Designing a nanobody against an SML-like L-rhamnose-binding lectin

The target, an SML-like L-rhamnose-binding lectin from Syngnathidae: MDSYCFRLSVALVLAATSLLQTSAFTVNHGEQMTTCDLYPMNIHHLQCDHGVITVRQALYGRASSHICAEGKSPRELANVKCSRPGTTEQLKKSCDGKSMCEVAIDDFRTPDPCVDTFKYLQTNFSCLPAVTCVVCEESEAHLYCEHGQVIFVFGADFGRRDQTTCARQKPRSEIQNAQCLHPTDIVAMRCNGKKSCRIMASRDVFGEPCEGTYKYLEVSYTCHYPGQDF

The starting nanobody: QVQLQESGGGLVQAGGSLRLSCAASGSDFKILTMGWYRQAPGKEREFVAAIYSYGRAAYRDSVKGRFTISRDNAKNTVYLQMNSLKPEDTAVYYCAAQMQHGGEQRMYWGQGTQVTVSS

In silico complex, binder last:
């Protein structure tokens, strides 16, 4: 098997519990993570137990005098209109379509939105159901949607992030580089809005981010009805 | 709770090398962000290096190229290789672990190990 797709949803868990409750279930409606900027290299961690991260809004700065306030002077807490431009977009680039995401708060400190204010990073996000496909190098990805729905790609990466995916019968030298990160817009550009989409997981399509490393395409997408905003 | 124990500190001449180790217990090590901080007498504790759960490392500018942080998830241990040591590197070095749980940020600290660099 040189490729596989699986669906991340709460419905699979609920269907195992009761037929009388099959008509309704809820996906995670909204989650929030707040990380106080207390130390250099503080980590901001987002995680979905089910589904993939969709960042809704993120703030680096201060919008409340009560959040991350312990041990801080009133002067450090007074500016509640402190917000770094571009924080939401930066979080989306790092985290959308992943089941778990870690970012360094250092990456948000520049430019400083408000000198002398004690700041925090706060992200509002949802965990939404998604189809995740893993397609080994030189195999074809097939994305498809049923029931009149069309593809919306959350994200894709053509590289290697562990030593076990697409590793069957591969020399260790070809799988040992698990830091081969190559995010790509190509799957979204070719597949968004279509009911079905095939794309080869090849260097001809995605380029060569890591010479000598056997790579795989990882795609996260959802199916939605045309005209639905995401 | 996370428990951290440092080792490997000592006295070394300028230009020399030391390797610090920090063994962690009490939590799932592979999901922790691990780091090293240092504190000289009369000064604030300052960041030295960190390594994320997925392997990215970050360094204070003054130690880049001289210090290397690494982790061994099988041994629940983080290391700091310190080369080309200078007298200004003299400090107590603390291992740190960061954990995010239930929307709450927590930092755990070791007891520290002394590094002294003589001129």
């Amino acid at each position: 098997m040189d490729s596989y797709c699986f669906r991340l949803s709460v419905a699979l868990v609920l269907a195992a519990t009761s037929l009388l409750q099959t008509s309704a279930f809820t996906v995670n409606h909204g989650e929030q993570m707040t990380t106080c900027d207390l130390y250099p290299m503080n980590i901001h961690h987002l995680q979905c137990d089910h589904g993939v991260i969709t960042v809704r809004q993120a703030l680096y700065g201060r919008a409340s005098s009560h959040i991350c306030a312990e041990g801080k002077s009133p002067r450090e807490l007074a500016n509640v209109k402190c917000s770094r431009p571009g924080t939401t977009e930066q979080l989306k680039k790092s985290c959308d379509g992943k089941s778990m995401c870690e970012v360094a708060i250092d990456d948000f400190r520049t430019p400083d939105p408000c000198v002398d204010t004690f700041k925090y990073l706060q992200t509002n996000f949802s965990c939404l159901p998604a189809v995740t496909c893993v397609v080994c190098e030189e195999s074809e990805a097939h994305l498809y949607c049923e029931h009149g729905q069309v593809i919306f790609v959350f994200g894709a990466d053509f590289g290697r992030r562990d030593q076990t995916t697409c590793a069957r019968q591969k020399p260790r030298s070809e799988i040992q580089n698990a830091q081969c990160l190559h995010p790509t817009d190509i799957v979204a550009m070719r597949c968004n809005g279509k009911k079905s989409c095939r794309i080869m997981a090849s260097r001809d399509v995605f380029g060569e981010p890591c010479e000598g490393t056997y790579k795989y395409l990882e795609v996260s997408y959802t199916c939605h009805y045309p005209g639905q905003d995401f | 709770q996370v428990q951290l124990q440092e080792s490997g500190g000592g006295l070394v001449q300028a230009g020399g090398s030391l390797r610090l180790s920090c063994a962690a217990s009490g939590s799932d090590f592979k999901i922790l962000t691990m780091g090293w901080y240092r504190q000289a007498p009369g000064k604030e504790r300052e960041f030295v290096a960190a390594i994320y759960s997925y392997g990215r490392a970050a360094y204070r500018d003054s130690v880049k190229g001289r210090f290397t942080i690494s982790r061994d998830n099988a041994k629940n241990t983080v290391y700091l290789q310190m080369n080309s040591l200078k007298p200004e590197d003299t400090a107590v070095y603390y291992c740190a672990a960061q954990m995010q749980h239930g929307g709450e940020q927590r930092m755990y600290w070791g007891q520290g190990t002394q590094v002294t660099v003589s001129s």

The starting site spans the target's Tyr39–Asn42 loop and neighbouring strands. The binder's framework meets target Tyr39, Pro40 and Met41, its CDR2 loop covers target Met41, Ile43 and Glu102, and its CDR3 loop reaches target Thr35, Cys36 and His45. Numbering is sequential along each chain, with no antibody scheme.

Every structure and outcome here expresses a prediction model's view of the interface, and none comes from a laboratory measurement. Each design is made from the running best, initially the starting nanobody, and compared with it. Substitutions are always in the binder.

1. What does Tyr54Asn/Arg106Asp, in CDR2 and CDR3, do? It gives a predicted loss. Binder Tyr54 rests against target Glu102, while binder Arg106 has no steady partner. The variant cannot be placed with confidence, so its contacts are unknown. Losing the ring may matter, but neither substitution is tested alone.

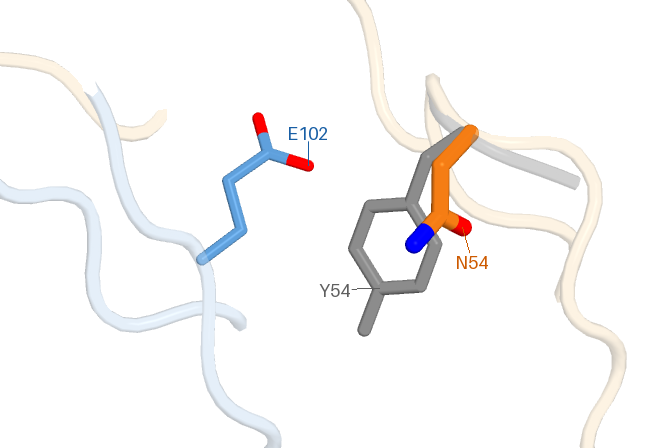
Tyr54Asn beside target Glu102, with the variant laid onto the earlier pose (old side chain gray, new orange, target residues blue). Each close-up shows one of several predicted models, with close polar atoms joined by dashes; only those that persist from model to model count as bonds in the text.

2. How does Tyr52Phe/Glu104Leu, in CDR2 and CDR3, compare? This is a poorer predicted binder. Binder Tyr52 lies against target Met41, Ile43 and Ala104, whereas binder Glu104 makes no regular contact. Phenylalanine keeps the ring but lacks the hydroxyl, a possible cause that the uncertain new pose cannot confirm.

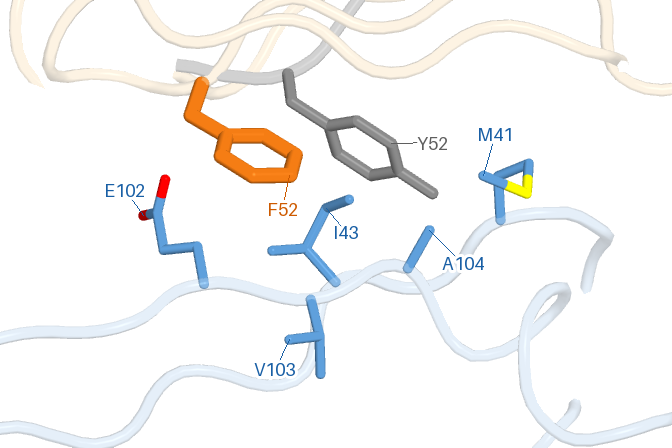
Tyr52Phe among target Met41, Ile43, Glu102, Val103 and Ala104.

3. What follows from Ile31Val/Tyr52Leu/Gly103Leu, one substitution in each CDR? The design is inferior by the score. Binder Ile31 only grazes target Glu102, as binder Gly103 does target Met33 and Thr34. No reliable pose emerges afterward. Leucine may cover target Met41 and Ile43 less well than the binder's flat Tyr52 ring, though the other substitutions could contribute.

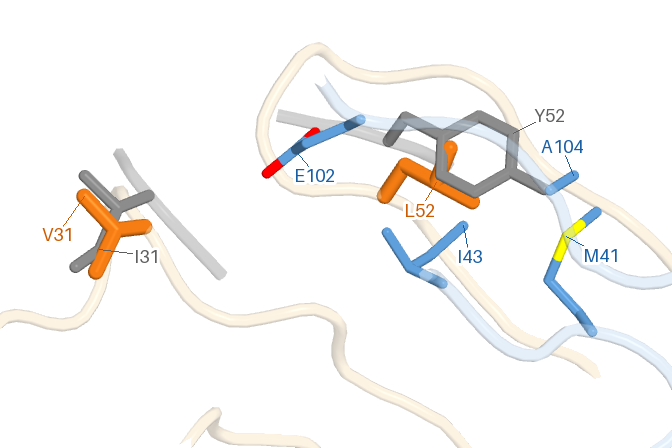
Ile31Val/Tyr52Leu with target Met41, Ile43, Glu102 and Ala104.

4. How does Gln105Ser/Met107Val, within CDR3, fare? A predicted loss results. Binder Gln105 touches target Thr35 and hydrogen-bonds to the backbone of target Cys36, and binder Met107 leans on target Tyr39. Both replacements are shorter and may fall short of these partners, but their placement is unresolved.

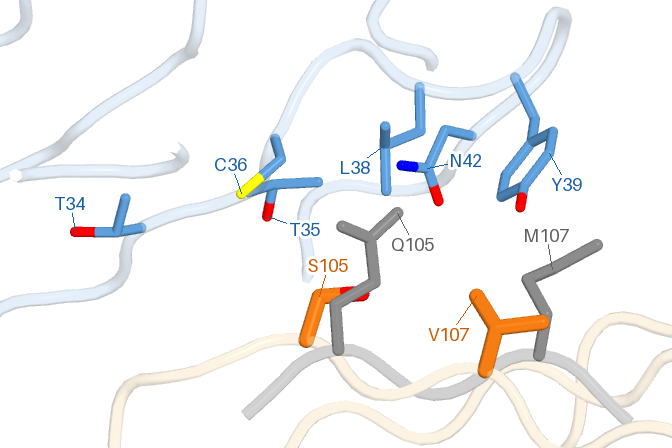
Gln105Ser/Met107Val near target Thr35, Cys36, Leu38 and Tyr39.

5. What about Tyr52Trp/Arg56Ser, both in CDR2? The pair makes a poorer predicted binder, with no dependable pose. Serine cannot reproduce binder Arg56's salt bridge with target Asp107, and tryptophan may fit awkwardly where tyrosine meets target Met41 and Ile43. Either could be responsible.

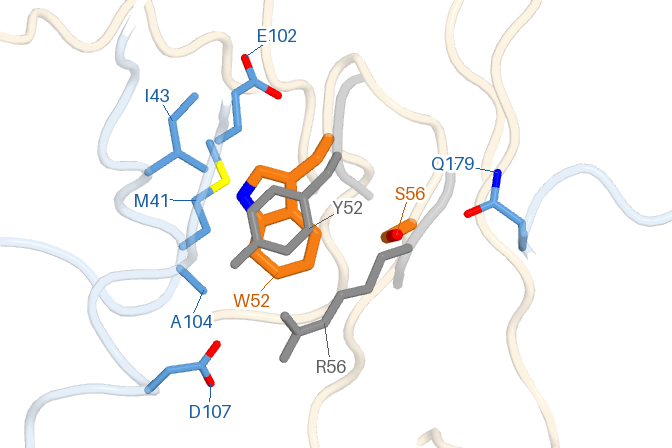
Tyr52Trp/Arg56Ser with target Met41, Ile43, Ala104 and Asp107.

6. Where does Arg56Tyr/Gln98Tyr, in CDR2 and CDR3, stand? By the score it is inferior, so the starting nanobody remains the running best. It removes the charge paired with target Asp107, along with binder Gln98, which nestles against target Asn42 and Ile43 and hydrogen-bonds to the latter's backbone. Tyrosines may suit neither role, although the pose is too uncertain to tell.

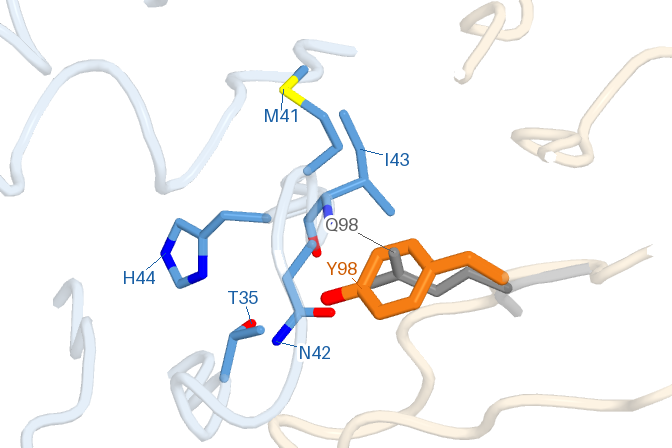
Gln98Tyr, laid onto the earlier pose, near target Met41, Asn42, Ile43 and His44.

7. What happens with Thr33Gly/Glu104Leu/Arg106Asp, in CDR1 and CDR3? It brings a predicted gain and becomes the running best. Binder position 33 gives up target Ile43, while previously unengaged positions find partners: binder Leu104 meets target Thr34, and binder Asp106 meets target Cys36. The pose shifts, so that binder Lys30 hydrogen-bonds to target His45 and Gln47, and binder Leu32 replaces binder Gln100 against that histidine. Glu104Leu and Arg106Asp each appear in an earlier loss, a reminder that a combination's outcome cannot be assigned to every member.

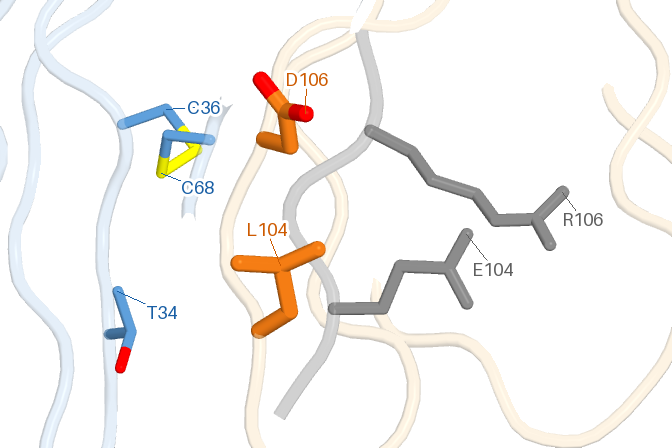
Glu104Leu/Arg106Asp beside target Thr34, Cys36 and Cys68.

8. What is the effect of Tyr54Asn/Ala58Glu, in CDR2? The result is a better predicted binder, and both substitutions carry forward. In the shifted pose, binder Tyr54 lies against target Ile43 and Gln179, but asparagine merely brushes the latter. Binder position 58 has no steady partner before or after. These contacts do not explain the gain.

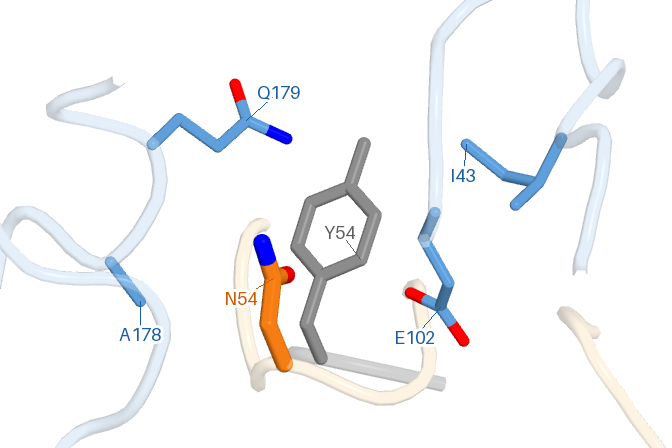
Tyr54Asn with target Ile43, Glu102, Ala178 and Gln179.

9. How does Leu104Glu/Asp106Phe, in CDR3, turn out? It is a predicted loss. The new residues lose touch with target Thr34 and Cys36. Backbone hydrogen bonds also vanish, from binder Gly103 to target Thr34 and from binder Gln105 to target Thr34 and Cys36. The old pair probably helps hold CDR3 against this strand, and new packing by binder Leu32 and Gln100 apparently cannot compensate.

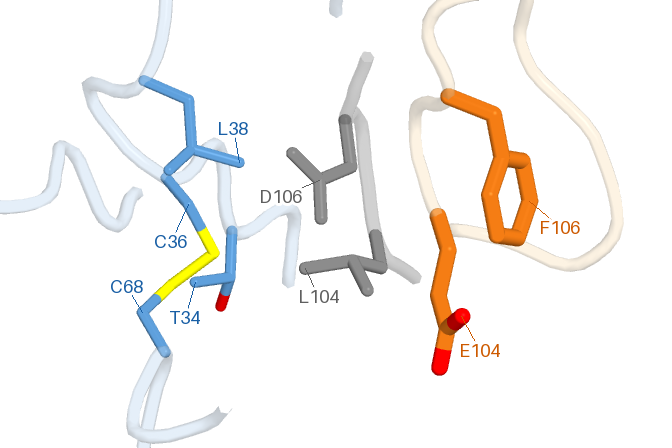
Leu104Glu/Asp106Phe near target Thr34, Cys36, Leu38 and Cys68.

10. What comes of Arg56Lys/Gln105Leu, in CDR2 and CDR3? This design is far inferior by the score and cannot be reliably positioned. Binder Arg56 now only skims target Gln179. Binder Gln105, besides pairing backbones, fits among target Met33, Thr35 and His45, hydrogen-bonding to the threonine and to the histidine's backbone. Leucine has no side-chain amide for such bonds, making it the likelier cause.

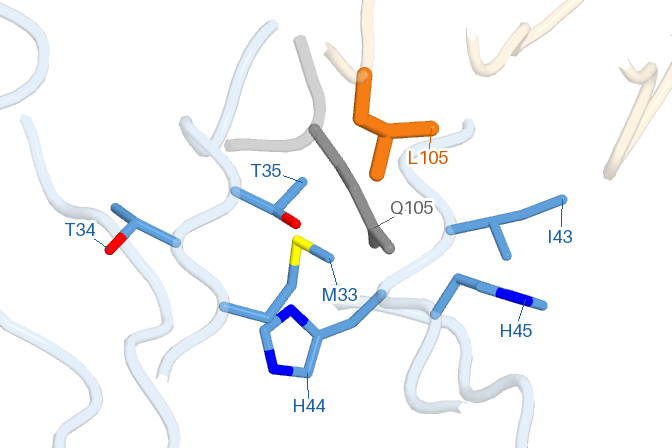
Gln105Leu among target Met33, Thr34, Thr35 and His45.

11. And Gly33Asp/Gly102Ser, in CDR1 and CDR3? The predicted loss is large. Binder Gly33 lightly touches target Met41, and binder Gly102 is similarly marginal at target Met33. With no trustworthy new pose, explanations are tentative: a charge may be unwelcome beside methionine, or a loop may need glycine's flexibility.

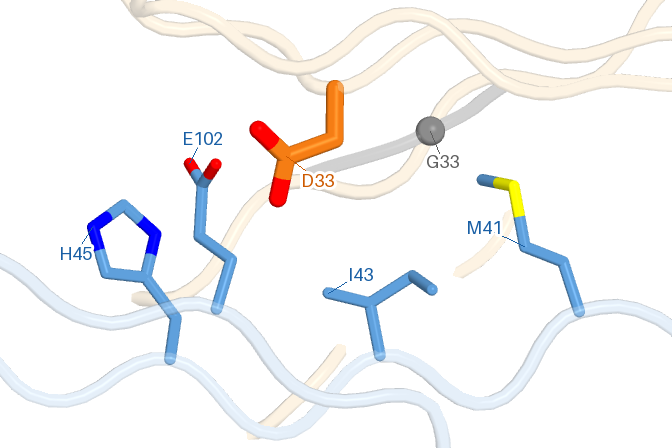
Gly33Asp with target Met41, Ile43, His45 and Glu102.

12. How does Met99Leu/Met107Leu, in CDR3, compare? It is superior by the score and takes over as the running best. Binder position 99 still has no steady contact, and binder Leu107 sits against target Leu38 and Met41 as methionine does. The less flexible leucine may suit this hydrophobic patch, but the unchanged contacts leave the cause open.

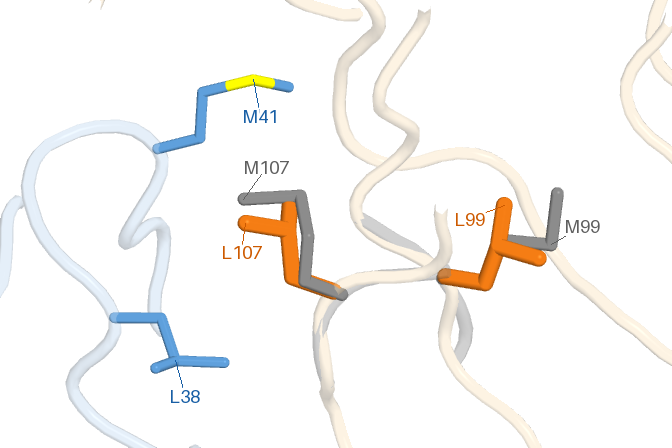
Met99Leu/Met107Leu with target Leu38 and Met41.

13. What does Gly33Tyr/Tyr52Met/Gly103Thr, spanning all three CDRs, yield? It yields a poorer predicted binder. Binder Tyr33 adds packing and a hydrogen bond to the backbone at target Met41, binder Met52 retains target Met41 and Ile43, and binder Thr103 reaches target Gln32 while keeping its backbone bond. Elsewhere, binder Leu32 gains target Ile43, but binder Leu107 loses target Met41. Crowding around that methionine, or losing the ring at binder position 52, may outweigh the additions.

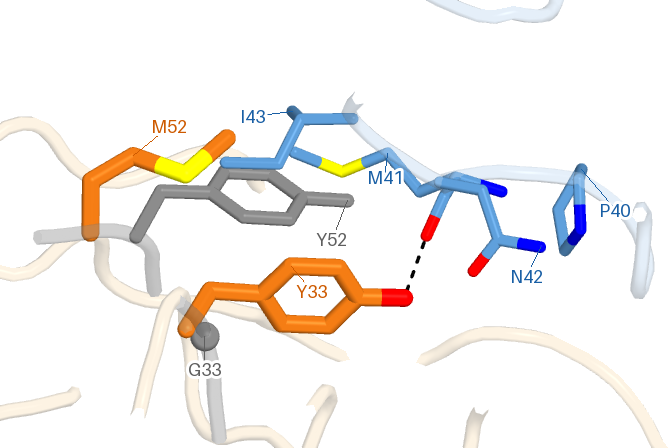
Gly33Tyr/Tyr52Met beside target Pro40, Met41, Asn42 and Ile43.

14. Where does Ala50Lys/Asn54Asp, in CDR2, lead? It leads to a large predicted loss. Binder Lys50 touches target Met41 as alanine does, but binder Tyr52 loses that methionine, and the binder's framework Tyr37 loses its hydrogen bond to the backbone of target Tyr39. Binder position 54 drops its faint contact with target Gln179. A long, charged lysine plausibly disturbs the snug hydrophobic fit.

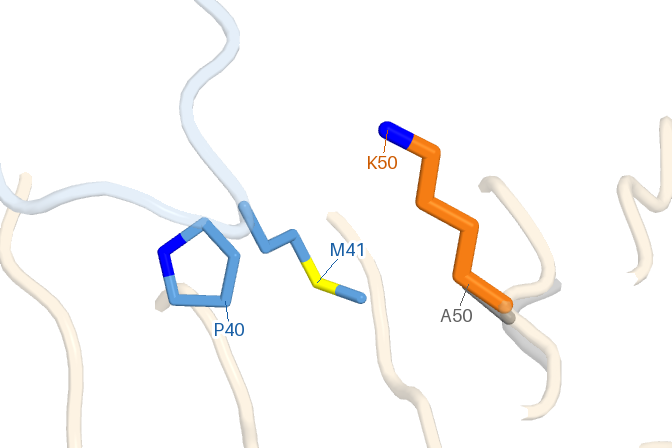
Ala50Lys near target Pro40 and Met41, with the old binder laid onto the new pose.

15. How does Lys30Arg/Leu104Ile, in CDR1 and CDR3, fare? It is about level by the score and is not carried forward. Binder Arg30 keeps the hydrogen bond to target Gln47 and trades the one to target His45 for packing. Binder Ile104 still meets target Thr34. Similar chemistry seems tolerated at both positions.

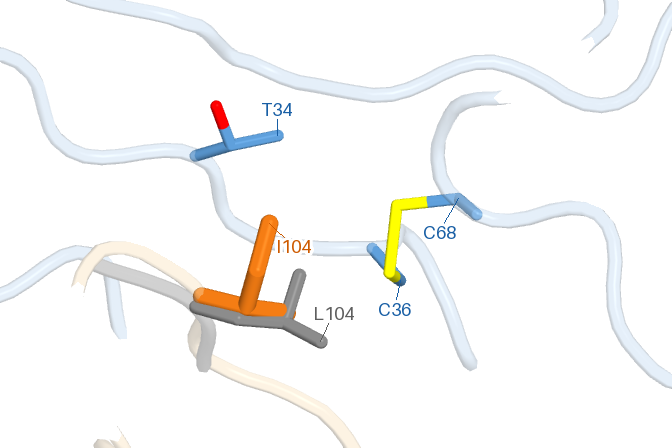
Leu104Ile beside target Thr34, Cys36 and Cys68.

16. What results from Tyr52Glu/Gln105Asp, in CDR2 and CDR3? This is a far poorer predicted binder. Binder Glu52 keeps target Ile43 and hydrogen-bonds to target Asn42, but leaves target Met41. Binder Asp105 retains only target Met33, with none of glutamine's hydrogen bonds. As the pose shifts, binder Lys30 exchanges target His45 and Gln47 for a salt bridge with target Glu102. Carboxylates likely suit neither position, lacking both a broad nonpolar face and a hydrogen-bond donor.

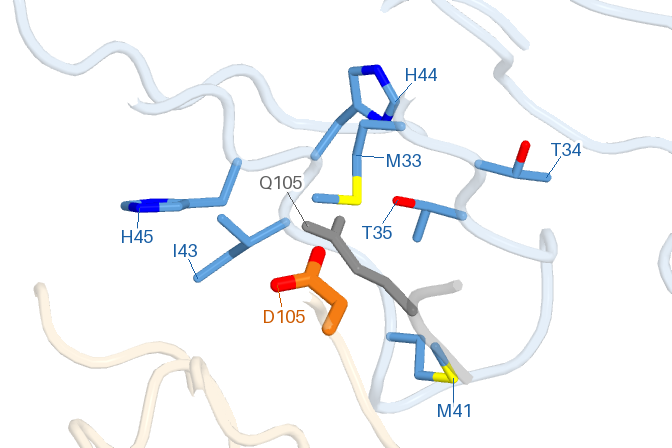
Gln105Asp among target Met33, Thr34, Thr35 and His45.

17. What does His101Val/Gly103His, in CDR3, do? It produces a predicted gain, and both substitutions are kept. Binder His103 preserves the backbone pairing with target Thr34 and adds a hydrogen bond to the backbone of target Gln32, perhaps extending the hold on this strand. Binder position 101 has no steady contact either way, though an indirect contribution is possible.

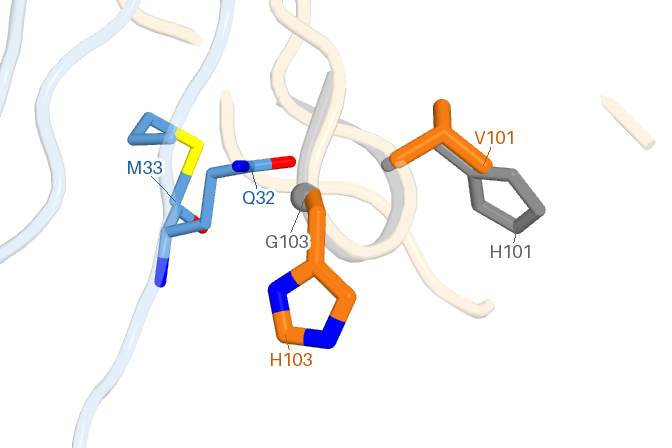
His101Val/Gly103His near target Gln32 and Met33.

Design 17 is the overall best and a far better predicted binder than the start, with a confidently modelled interface. It carries Thr33Gly/Tyr54Asn/Ala58Glu/Met99Leu/His101Val/Gly103His/Glu104Leu/Arg106Asp/Met107Leu.

Its sequence: QVQLQESGGGLVQAGGSLRLSCAASGSDFKILGMGWYRQAPGKEREFVAAIYSNGRAEYRDSVKGRFTISRDNAKNTVYLQMNSLKPEDTAVYYCAAQLQVGHLQDLYWGQGTQVTVSS

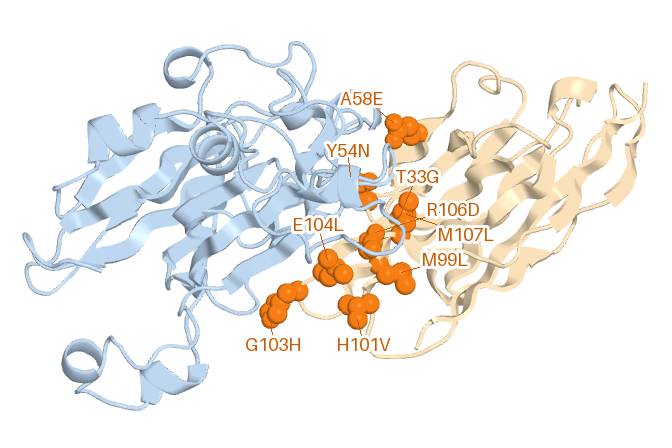
The whole final complex, with the target pale blue, the binder pale orange and side chains that differ from the start as orange spheres.

The predictions favor a binder whose CDR3 pairs backbones with the target's Gln32–Cys36 strand. Binder Gln105 is central, offering a neutral amide near target Thr35 and His45. Around it, the favored binder has histidine at 103, a branched hydrophobic residue at 104 and aspartate at 106.

They also favor hydrophobic cover over target Leu38, Pro40, Met41 and Ile43, supplied by the binder's aromatic Phe47 and Tyr52, small Ala50 and aliphatic Leu107. Binder Tyr37, Tyr52 and Gln98 add hydrogen bonds to the target backbone there. Nearby, binder Ser53 bonds to target Glu102, and a long basic residue at binder position 30 reaches target His45 and Gln47.

The predictions argue against replacing binder Tyr52 or Gln105, placing charge or bulk at binder positions 33 and 50, and gaining contacts at the expense of the strand pairing. Because every design combines substitutions, each preference for a single position remains an inference.